A nanobody against ribosomal protein bS6

A tyrosine set in a loop marks one edge of the site on bS6, a protein of the bacterial small ribosomal subunit. Beside it lie strands bearing both hydrophobic and charged side chains. All structures and binding effects described here were computed, and none was measured.

Target sequence: MNRKYDVVSILRPSLDESAIDVIHKEISEVIKSNDGEITEQGVWQKRKFAYQVEGLKEGIYTITTFEGPSNIPSEIDRVLKISDDVIRHKVLKVES

Starting nanobody: EVQLVESGGGLVQAGGSLRLSCVASGITGPLAFMAWYRQPPGNERDWVATILGDRKRYADSVKGRFTVSRDNAKNTLYLQMNSLEPEDTATYYCWDFAGDIWGQGTLVTVSS

Structure prediction before any mutation:
């Protein structure tokens, strides 16, 4: 059953545009290779945290919105979990 | 050290309204990405709404009835719940993404 999802990630604040693009491509390739379709992808903001997270005072927030089969979230989790540049991520199910 | 505390839950009749609050403490500025979840009795925790900066998203089951908002001066996240239905009965939790921090929850019971 196809569902709508948001992937929200916090990336290391030191990344430049090309490093961010590599991460975005990794996410998009997982989505597309599993019959998903991206509706939005990009950097939201580089922001200071309200408290220290994983020893960092800031991070780069990114959002990817997609539709696709329900196996995609676990594939994204697997790919992002091993990236040294992704501090945190969450795949959120947006119903309907 | 960072804590989230929900309040405003209670018993309300179907068609009624409630406003939930989530107060954050131990922070030095606004929390960028927060959400409301709910856990119906005997069920898993379900997503309700998110707020990232000014960007808001809602589960289809609550869209048009619930509104998420925040007051950064008070470090408070709100959930305005209108046109409540018995299916909205649940413990409501607020959540902070960056630290994966949850509040203790506030119970909402909607009677028919």
């Amino acid at each position: 059953m196809n569902r709508k999802y948001d992937v929200v990630s916090i990336l290391r604040p030191s990344l430049d545009e090309s490093a961010i693009d590599v991460i975005h491509k990794e996410i998009s390739e997982v989505i597309k290779s599993n019959d998903g379709e991206i509706t939005e992808q990009g950097v939201w903001q580089k922001r200071k945290f309200a408290y220290q997270v994983e020893g960092l005072k800031e991070g780069i927030y990114t959002i990817t919105t997609f539709e696709g089969p329900s196996n995609i979230p676990s594939e994204i989790d697997r790919v992002l979990k091993i990236s040294d540049d992704v501090i945190r991520h969450k795949v959120l199910k947006v119903e309907s | 050290e960072v804590q989230l505390v929900e309040s405003g839950g209670g018993l309300v009749q179907a068609g009624g309204s409630l406003r939930l609050s989530c107060v954050a403490s131990g922070i030095t500025g606004p929390l960028a990405f927060m959400a409301w979840y709910r856990q119906p009795p005997g069920n898993e925790r379900d997503w309700v709404a998110t707020i990232l900066g000014d960007r808001k998203r809602y589960a289809d089951s609550v869209k048009g009835r619930f509104t998420v908002s925040r007051d950064n001066a008070k470090n408070t996240l709100y959930l305005q719940m209108n046109s409540l239905e018995p299916e909205d009965t649940a413990t409501y939790y607020c959540w902070d993404f960056a630290g994966d921090i949850w509040g203790q929850g506030t119970l909402v019971t909607v009677s028919s």

Numbering is sequential along each chain. Every mutation was made in the binder, on the best design so far, and was judged against that design. Only predicted improvements were carried forward.

Round 1 made D100Y in CDR3, where the aspartate had only grazed the target's Arg88. With tyrosine in place, the binder was predicted to bind about as well as before. The ring lay against Arg88 and hydrogen-bonded to the backbone of target His89, but lost contacts at binder positions 32 and 57 may have offset this.

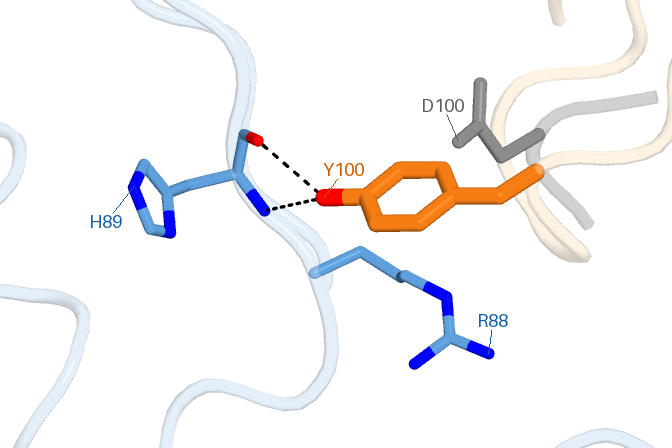
D100Y with target Arg88 and His89, showing the old side chain in gray, the new in orange and the target in blue. The close-ups each come from a single predicted structure, whose polar contacts are dashed; the description keeps to bonds found in a majority of the models.

Round 2 combined P30E in CDR1 with R57Y in CDR2. The proline had brushed target Arg47 and Ala50, while the arginine had touched Val94 and formed a salt bridge with Asp6, close to the like charge of Lys4. The predicted effect on binding was positive, and both mutations were kept. Glu30 remained peripheral, whereas Tyr57 hydrogen-bonded to Asp6 and packed against target Leu92. Relief of charge repulsion may have helped, but neither mutation was tested alone.

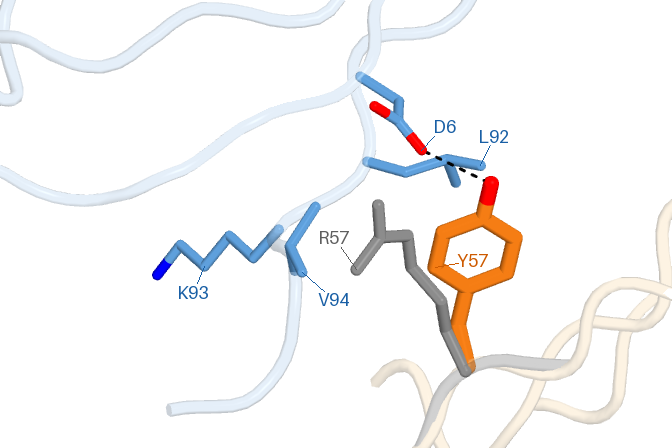
R57Y with target Asp6, Leu92, Lys93 and Val94, the old binder laid onto the new pose.

Round 3 tried R55Y in CDR2, where the arginine had rested on target Ile63. By the model's reckoning, the variant was a weaker binder. The tyrosine found no steady partner, and binder Leu52 left target Val8, suggesting that the loop sat less snugly.

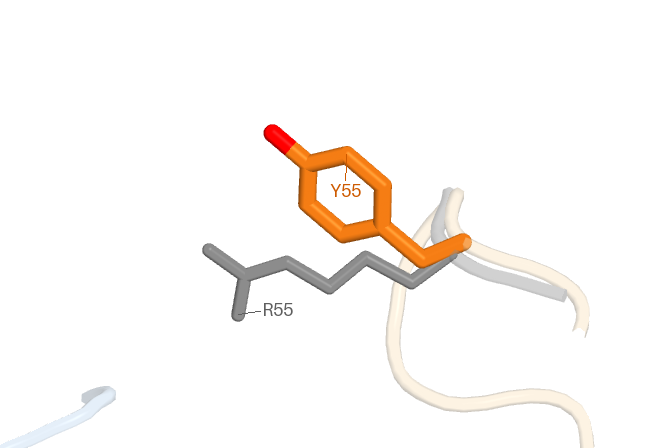
R55Y, the old binder laid onto the new pose, with no target residue near enough to draw.

Round 4 made D96S in CDR3, whose aspartate had packed against and hydrogen-bonded to target Tyr51. Predicted binding was much lower. Serine kept both interactions, although binder Phe97 lost a backbone hydrogen bond to target Arg88. The carboxylate may have organized the loop, but the contacts did not explain so large a drop.

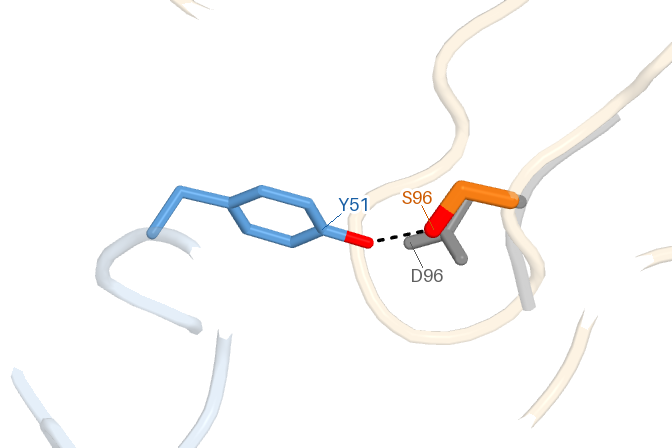
D96S with target Tyr51.

Round 5 introduced G53S in CDR2, at a glycine that had just reached target Trp44. Per the model, this probably left affinity unchanged. Serine packed against the indole, so there seemed to be room for a small side chain but little reward for it.

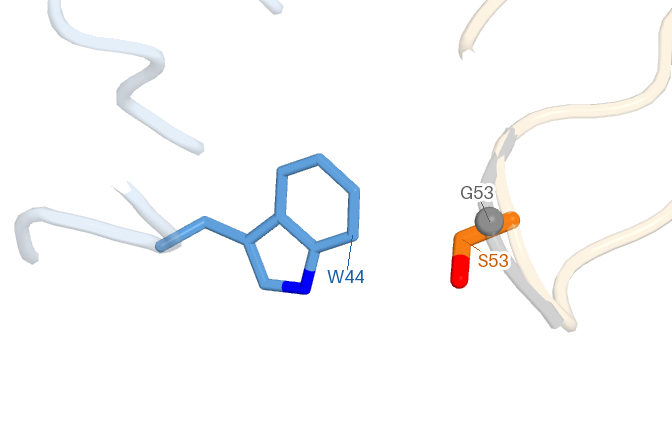
G53S with target Trp44.

Round 6 made G29I in CDR1, where the glycine had skimmed target Ala50. Binding was expected to decrease sharply. Isoleucine made no lasting contact, and binder Thr28 lost both its hydrogen bonds to the Ala50 backbone. Glycine probably allowed a loop shape that a branched residue could not adopt.

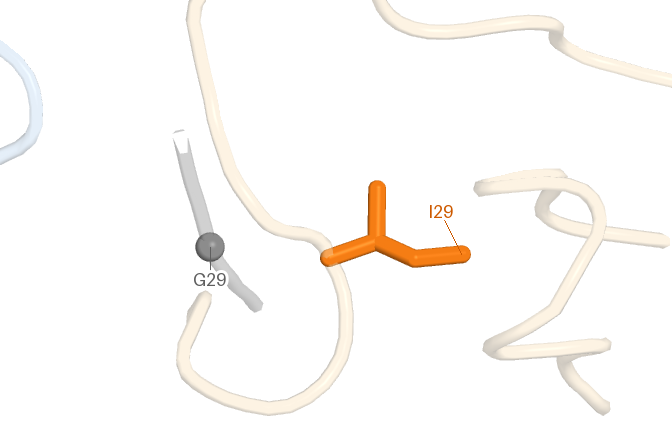
G29I, the old binder laid onto the new pose, with no target residue within drawing range.

Round 7 tested I27K in CDR1, whose isoleucine had lain against target Ala50. The lysine variant was predicted to bind far worse. It still touched Ala50, but binder Leu31 came away from target Tyr51. A flexible, charged chain was probably a poor support for this nonpolar cluster.

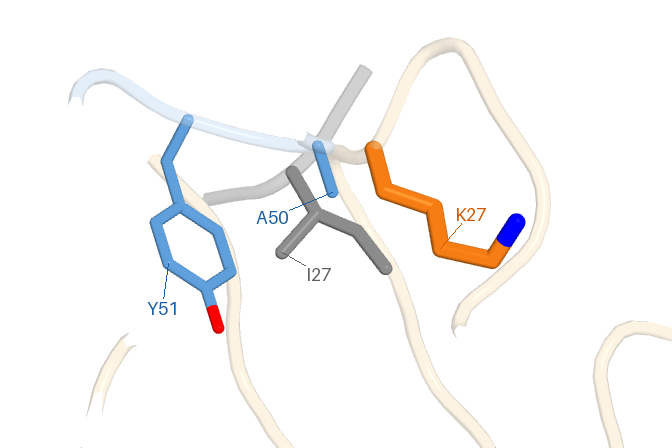
I27K with target Ala50 and Tyr51.

Round 8 made A32G in CDR1, removing a methyl group from an alanine that had met target Trp44 and Arg47. The computed effect on binding was negative. Glycine retained only a glancing contact with Arg47, suggesting that even this small side chain filled useful space.

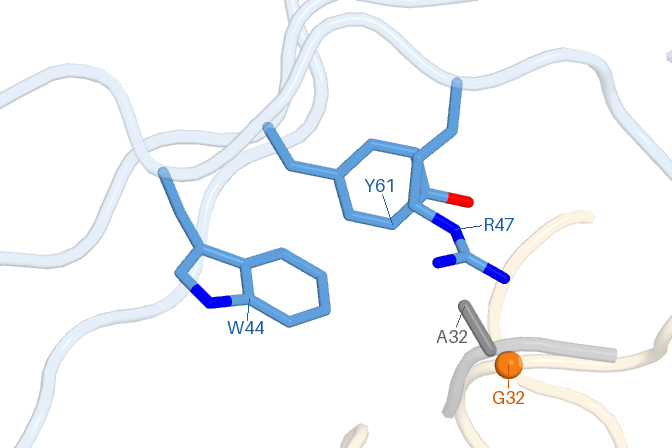
A32G with target Trp44, Arg47 and Tyr61.

Round 9 tried T28I in CDR1. The threonine had hydrogen-bonded to the backbone of target Ala50 through both its main chain and its side chain. The model reckoned the variant a weaker binder. Only the main-chain bond survived, so the missing hydroxyl was the likely cause.

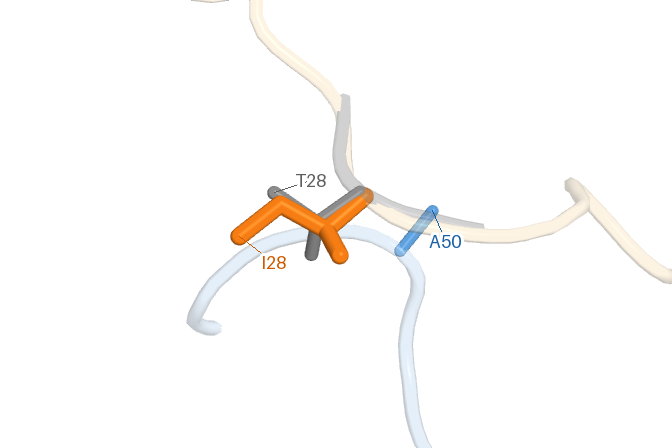
T28I with target Ala50.

Round 10 introduced G99L in CDR3, where the glycine backbone had hydrogen-bonded to target Tyr51. For this variant, predicted binding was lower. Leucine packed against the ring, but that bond disappeared, as did the contacts of binder Leu31 and Asp96 with Tyr51. The added bulk apparently disrupted the arrangement around the tyrosine.

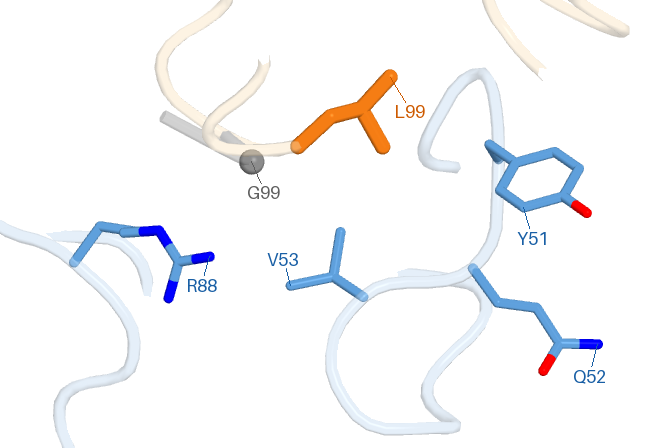
G99L with target Tyr51, Gln52, Val53 and Arg88.

Round 11 paired G29A with R55Y, replacing the glycine near target Ala50 and the arginine on target Ile63. Per the model, the pair probably lowered affinity greatly. Ala29 only brushed target residues 48 to 50, while Tyr55 packed against Trp44 and Ile63. R55Y alone had cost less, hinting that position 29 disliked even a methyl group, although G29A was not tested separately.

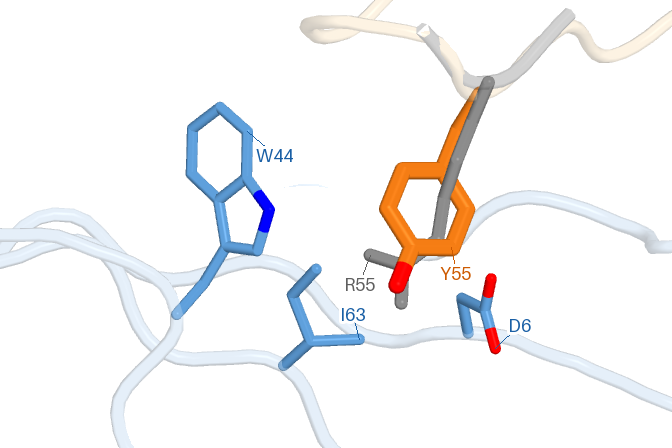
R55Y with target Asp6, Trp44 and Ile63.

Round 12 made Y57F, removing the hydroxyl from a tyrosine that had bonded to target Asp6 and packed against Asp6 and Leu92. Binding was expected to decrease. Phenylalanine lost the hydrogen bond and hardly reached either residue, suggesting that the hydroxyl helped to seat the ring.

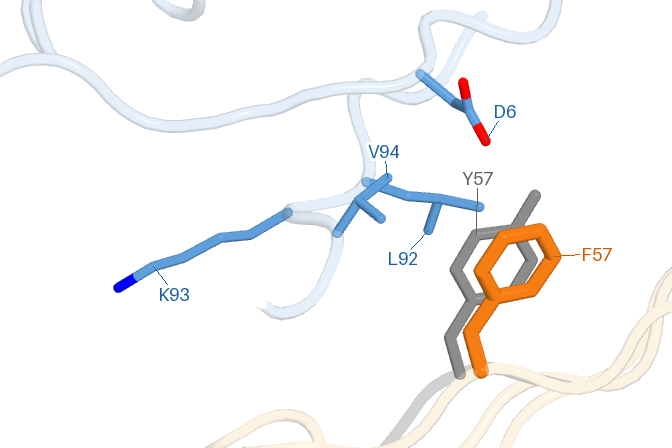
Y57F with target Asp6, Leu92, Lys93 and Val94.

Round 13 tested F97Y in CDR3. The phenylalanine had touched target Ile10, Arg88, His89 and Lys90, with a backbone hydrogen bond to Arg88. With tyrosine in place, the binder was predicted to bind better, and the mutation was kept. Tyr97 retained the backbone bond and the Lys90 contact but made no new hydrogen bond. The gain may have been indirect, since binder Phe33 shifted from target Lys90 to Tyr61 and binder Trp47 reached Leu92.

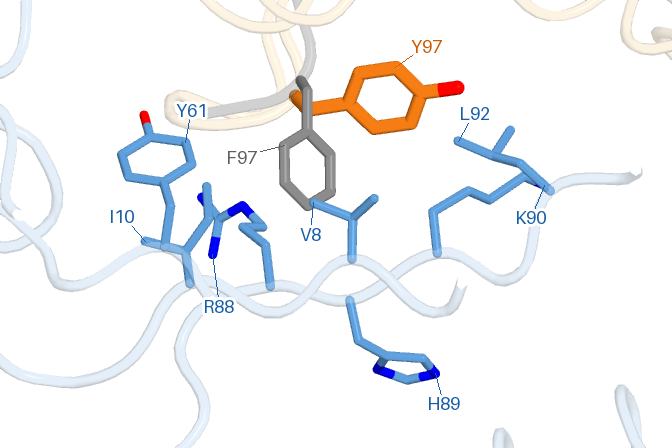
F97Y with target Val8, Ile10, Tyr61, Arg88, His89, Lys90 and Leu92.

Round 14 returned to R55Y, whose arginine now formed a salt bridge with target Asp6 besides touching Ile63. The predicted effect on binding was neutral. Tyrosine packed against target Trp44 and Ile63, perhaps compensating for the lost ion pair. Its cost thus seemed to depend on the surrounding design.

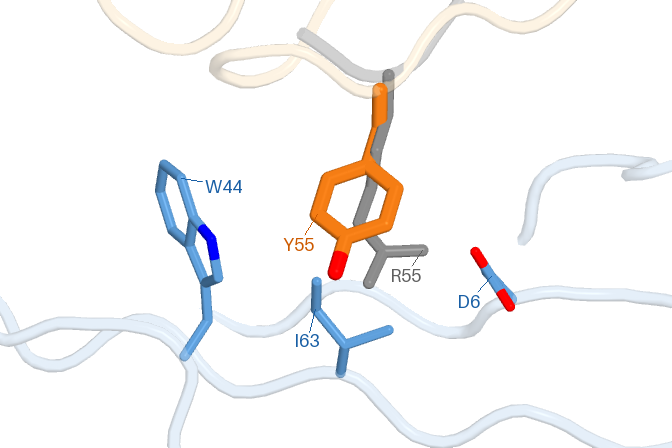
R55Y with target Asp6, Trp44 and Ile63.

Round 15 made F33L in CDR1, where the ring had spanned target Val8, Tyr61 and Leu92. By the model's reckoning, this was a far weaker binder. Leucine reached only Val8 and was probably too small to cover the hydrophobic patch.

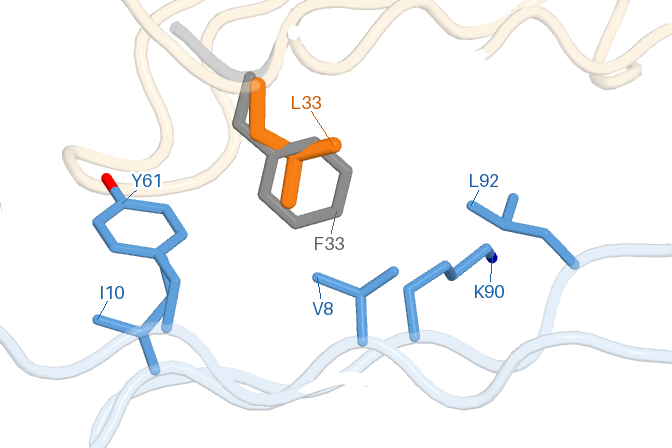
F33L with target Val8, Ile10, Tyr61, Lys90 and Leu92.

Round 16 tried D100L, at an aspartate that had lightly touched target Tyr51 and Arg88. Predicted binding was higher, and the mutation was kept. Leucine packed against Arg88 with no contacts lost elsewhere, unlike the tyrosine tried on the starting design. An arginine has a nonpolar stem, which may have suited a compact hydrophobic partner.

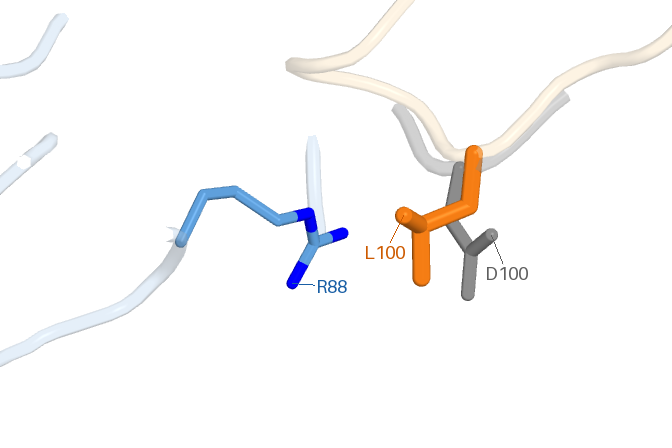
D100L with target Arg88.

Round 17 repeated Y57F, with the tyrosine now touching target Val94 as well as Asp6 and Leu92. Per the model, it probably lowered affinity. This time the ring kept all its packing, which pointed more directly to the lost hydrogen bond with Asp6.

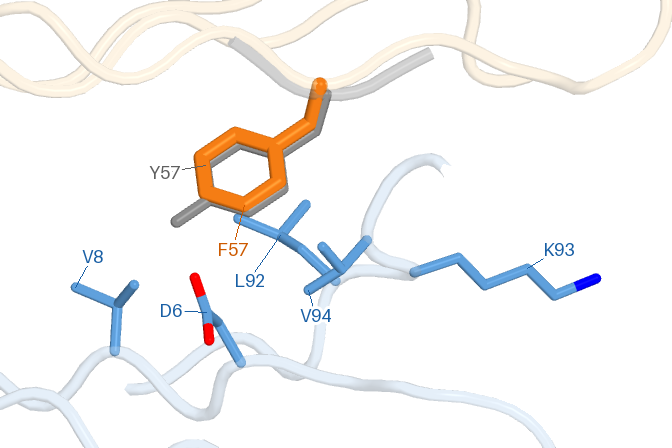
Y57F with target Asp6, Val8, Leu92, Lys93 and Val94.

Round 18 made Y57K, replacing the same tyrosine on target Asp6, Leu92 and Val94. Binding was expected to fall steeply. Lysine formed a salt bridge with Asp6 and touched Leu92, but it lost Val94, and binder Phe33 and Trp47 both left Leu92. An ion pair apparently could not replace a ring that supported its neighbors.

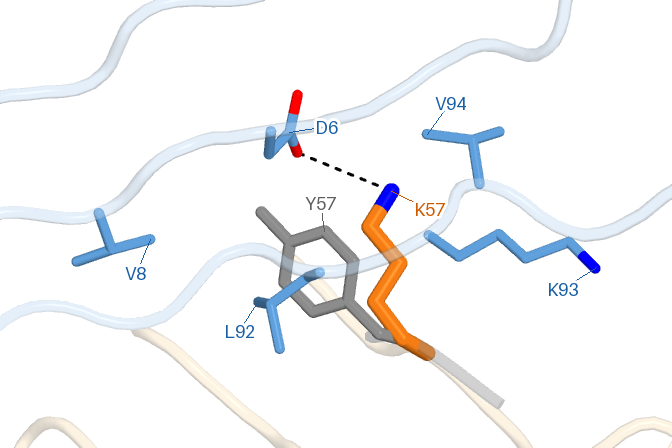
Y57K with target Asp6, Val8, Leu92, Lys93 and Val94.

The best design overall came from round 16 and carried P30E, R57Y, F97Y and D100L. It was predicted to bind far better than the starting nanobody, with a confidently modelled interface.

Final sequence: EVQLVESGGGLVQAGGSLRLSCVASGITGELAFMAWYRQPPGNERDWVATILGDRKYYADSVKGRFTVSRDNAKNTLYLQMNSLEPEDTATYYCWDYAGLIWGQGTLVTVSS

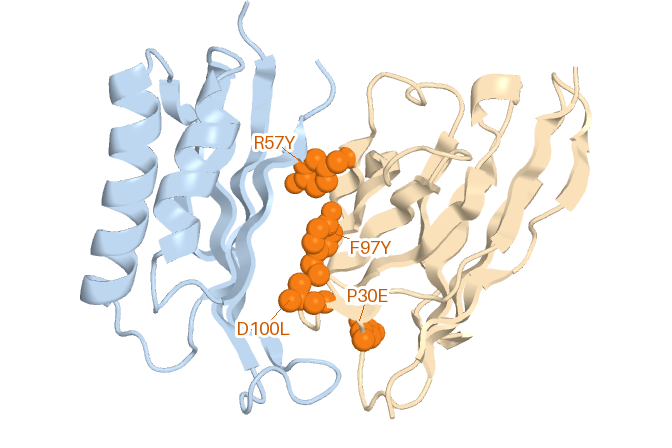
The final complex, with the target in pale blue, the binder in pale orange and the mutated side chains as orange spheres.

At the target's Ala50 and Tyr51 loop, the predictions favored a close fit, with a hydrophobic binder residue at 27, a threonine hydroxyl at 28, aspartate at 96 and glycines at 29 and 99. On the strands, they favored binder Phe33 across target Val8, Tyr61 and Leu92, and Tyr57 offering both a ring to Leu92 and a hydroxyl to Asp6. Around target Arg88 and Lys90, they preferred binder Tyr97 and Leu100. Binder Ala32 was worth keeping beside target Arg47, and arginine was the safer choice at binder position 55. The changes to avoid were bulk at glycines 29 and 99, lysine at 27 or 57, smaller side chains at 32, 33 or 96, and loss of the hydroxyls at 28 and 57.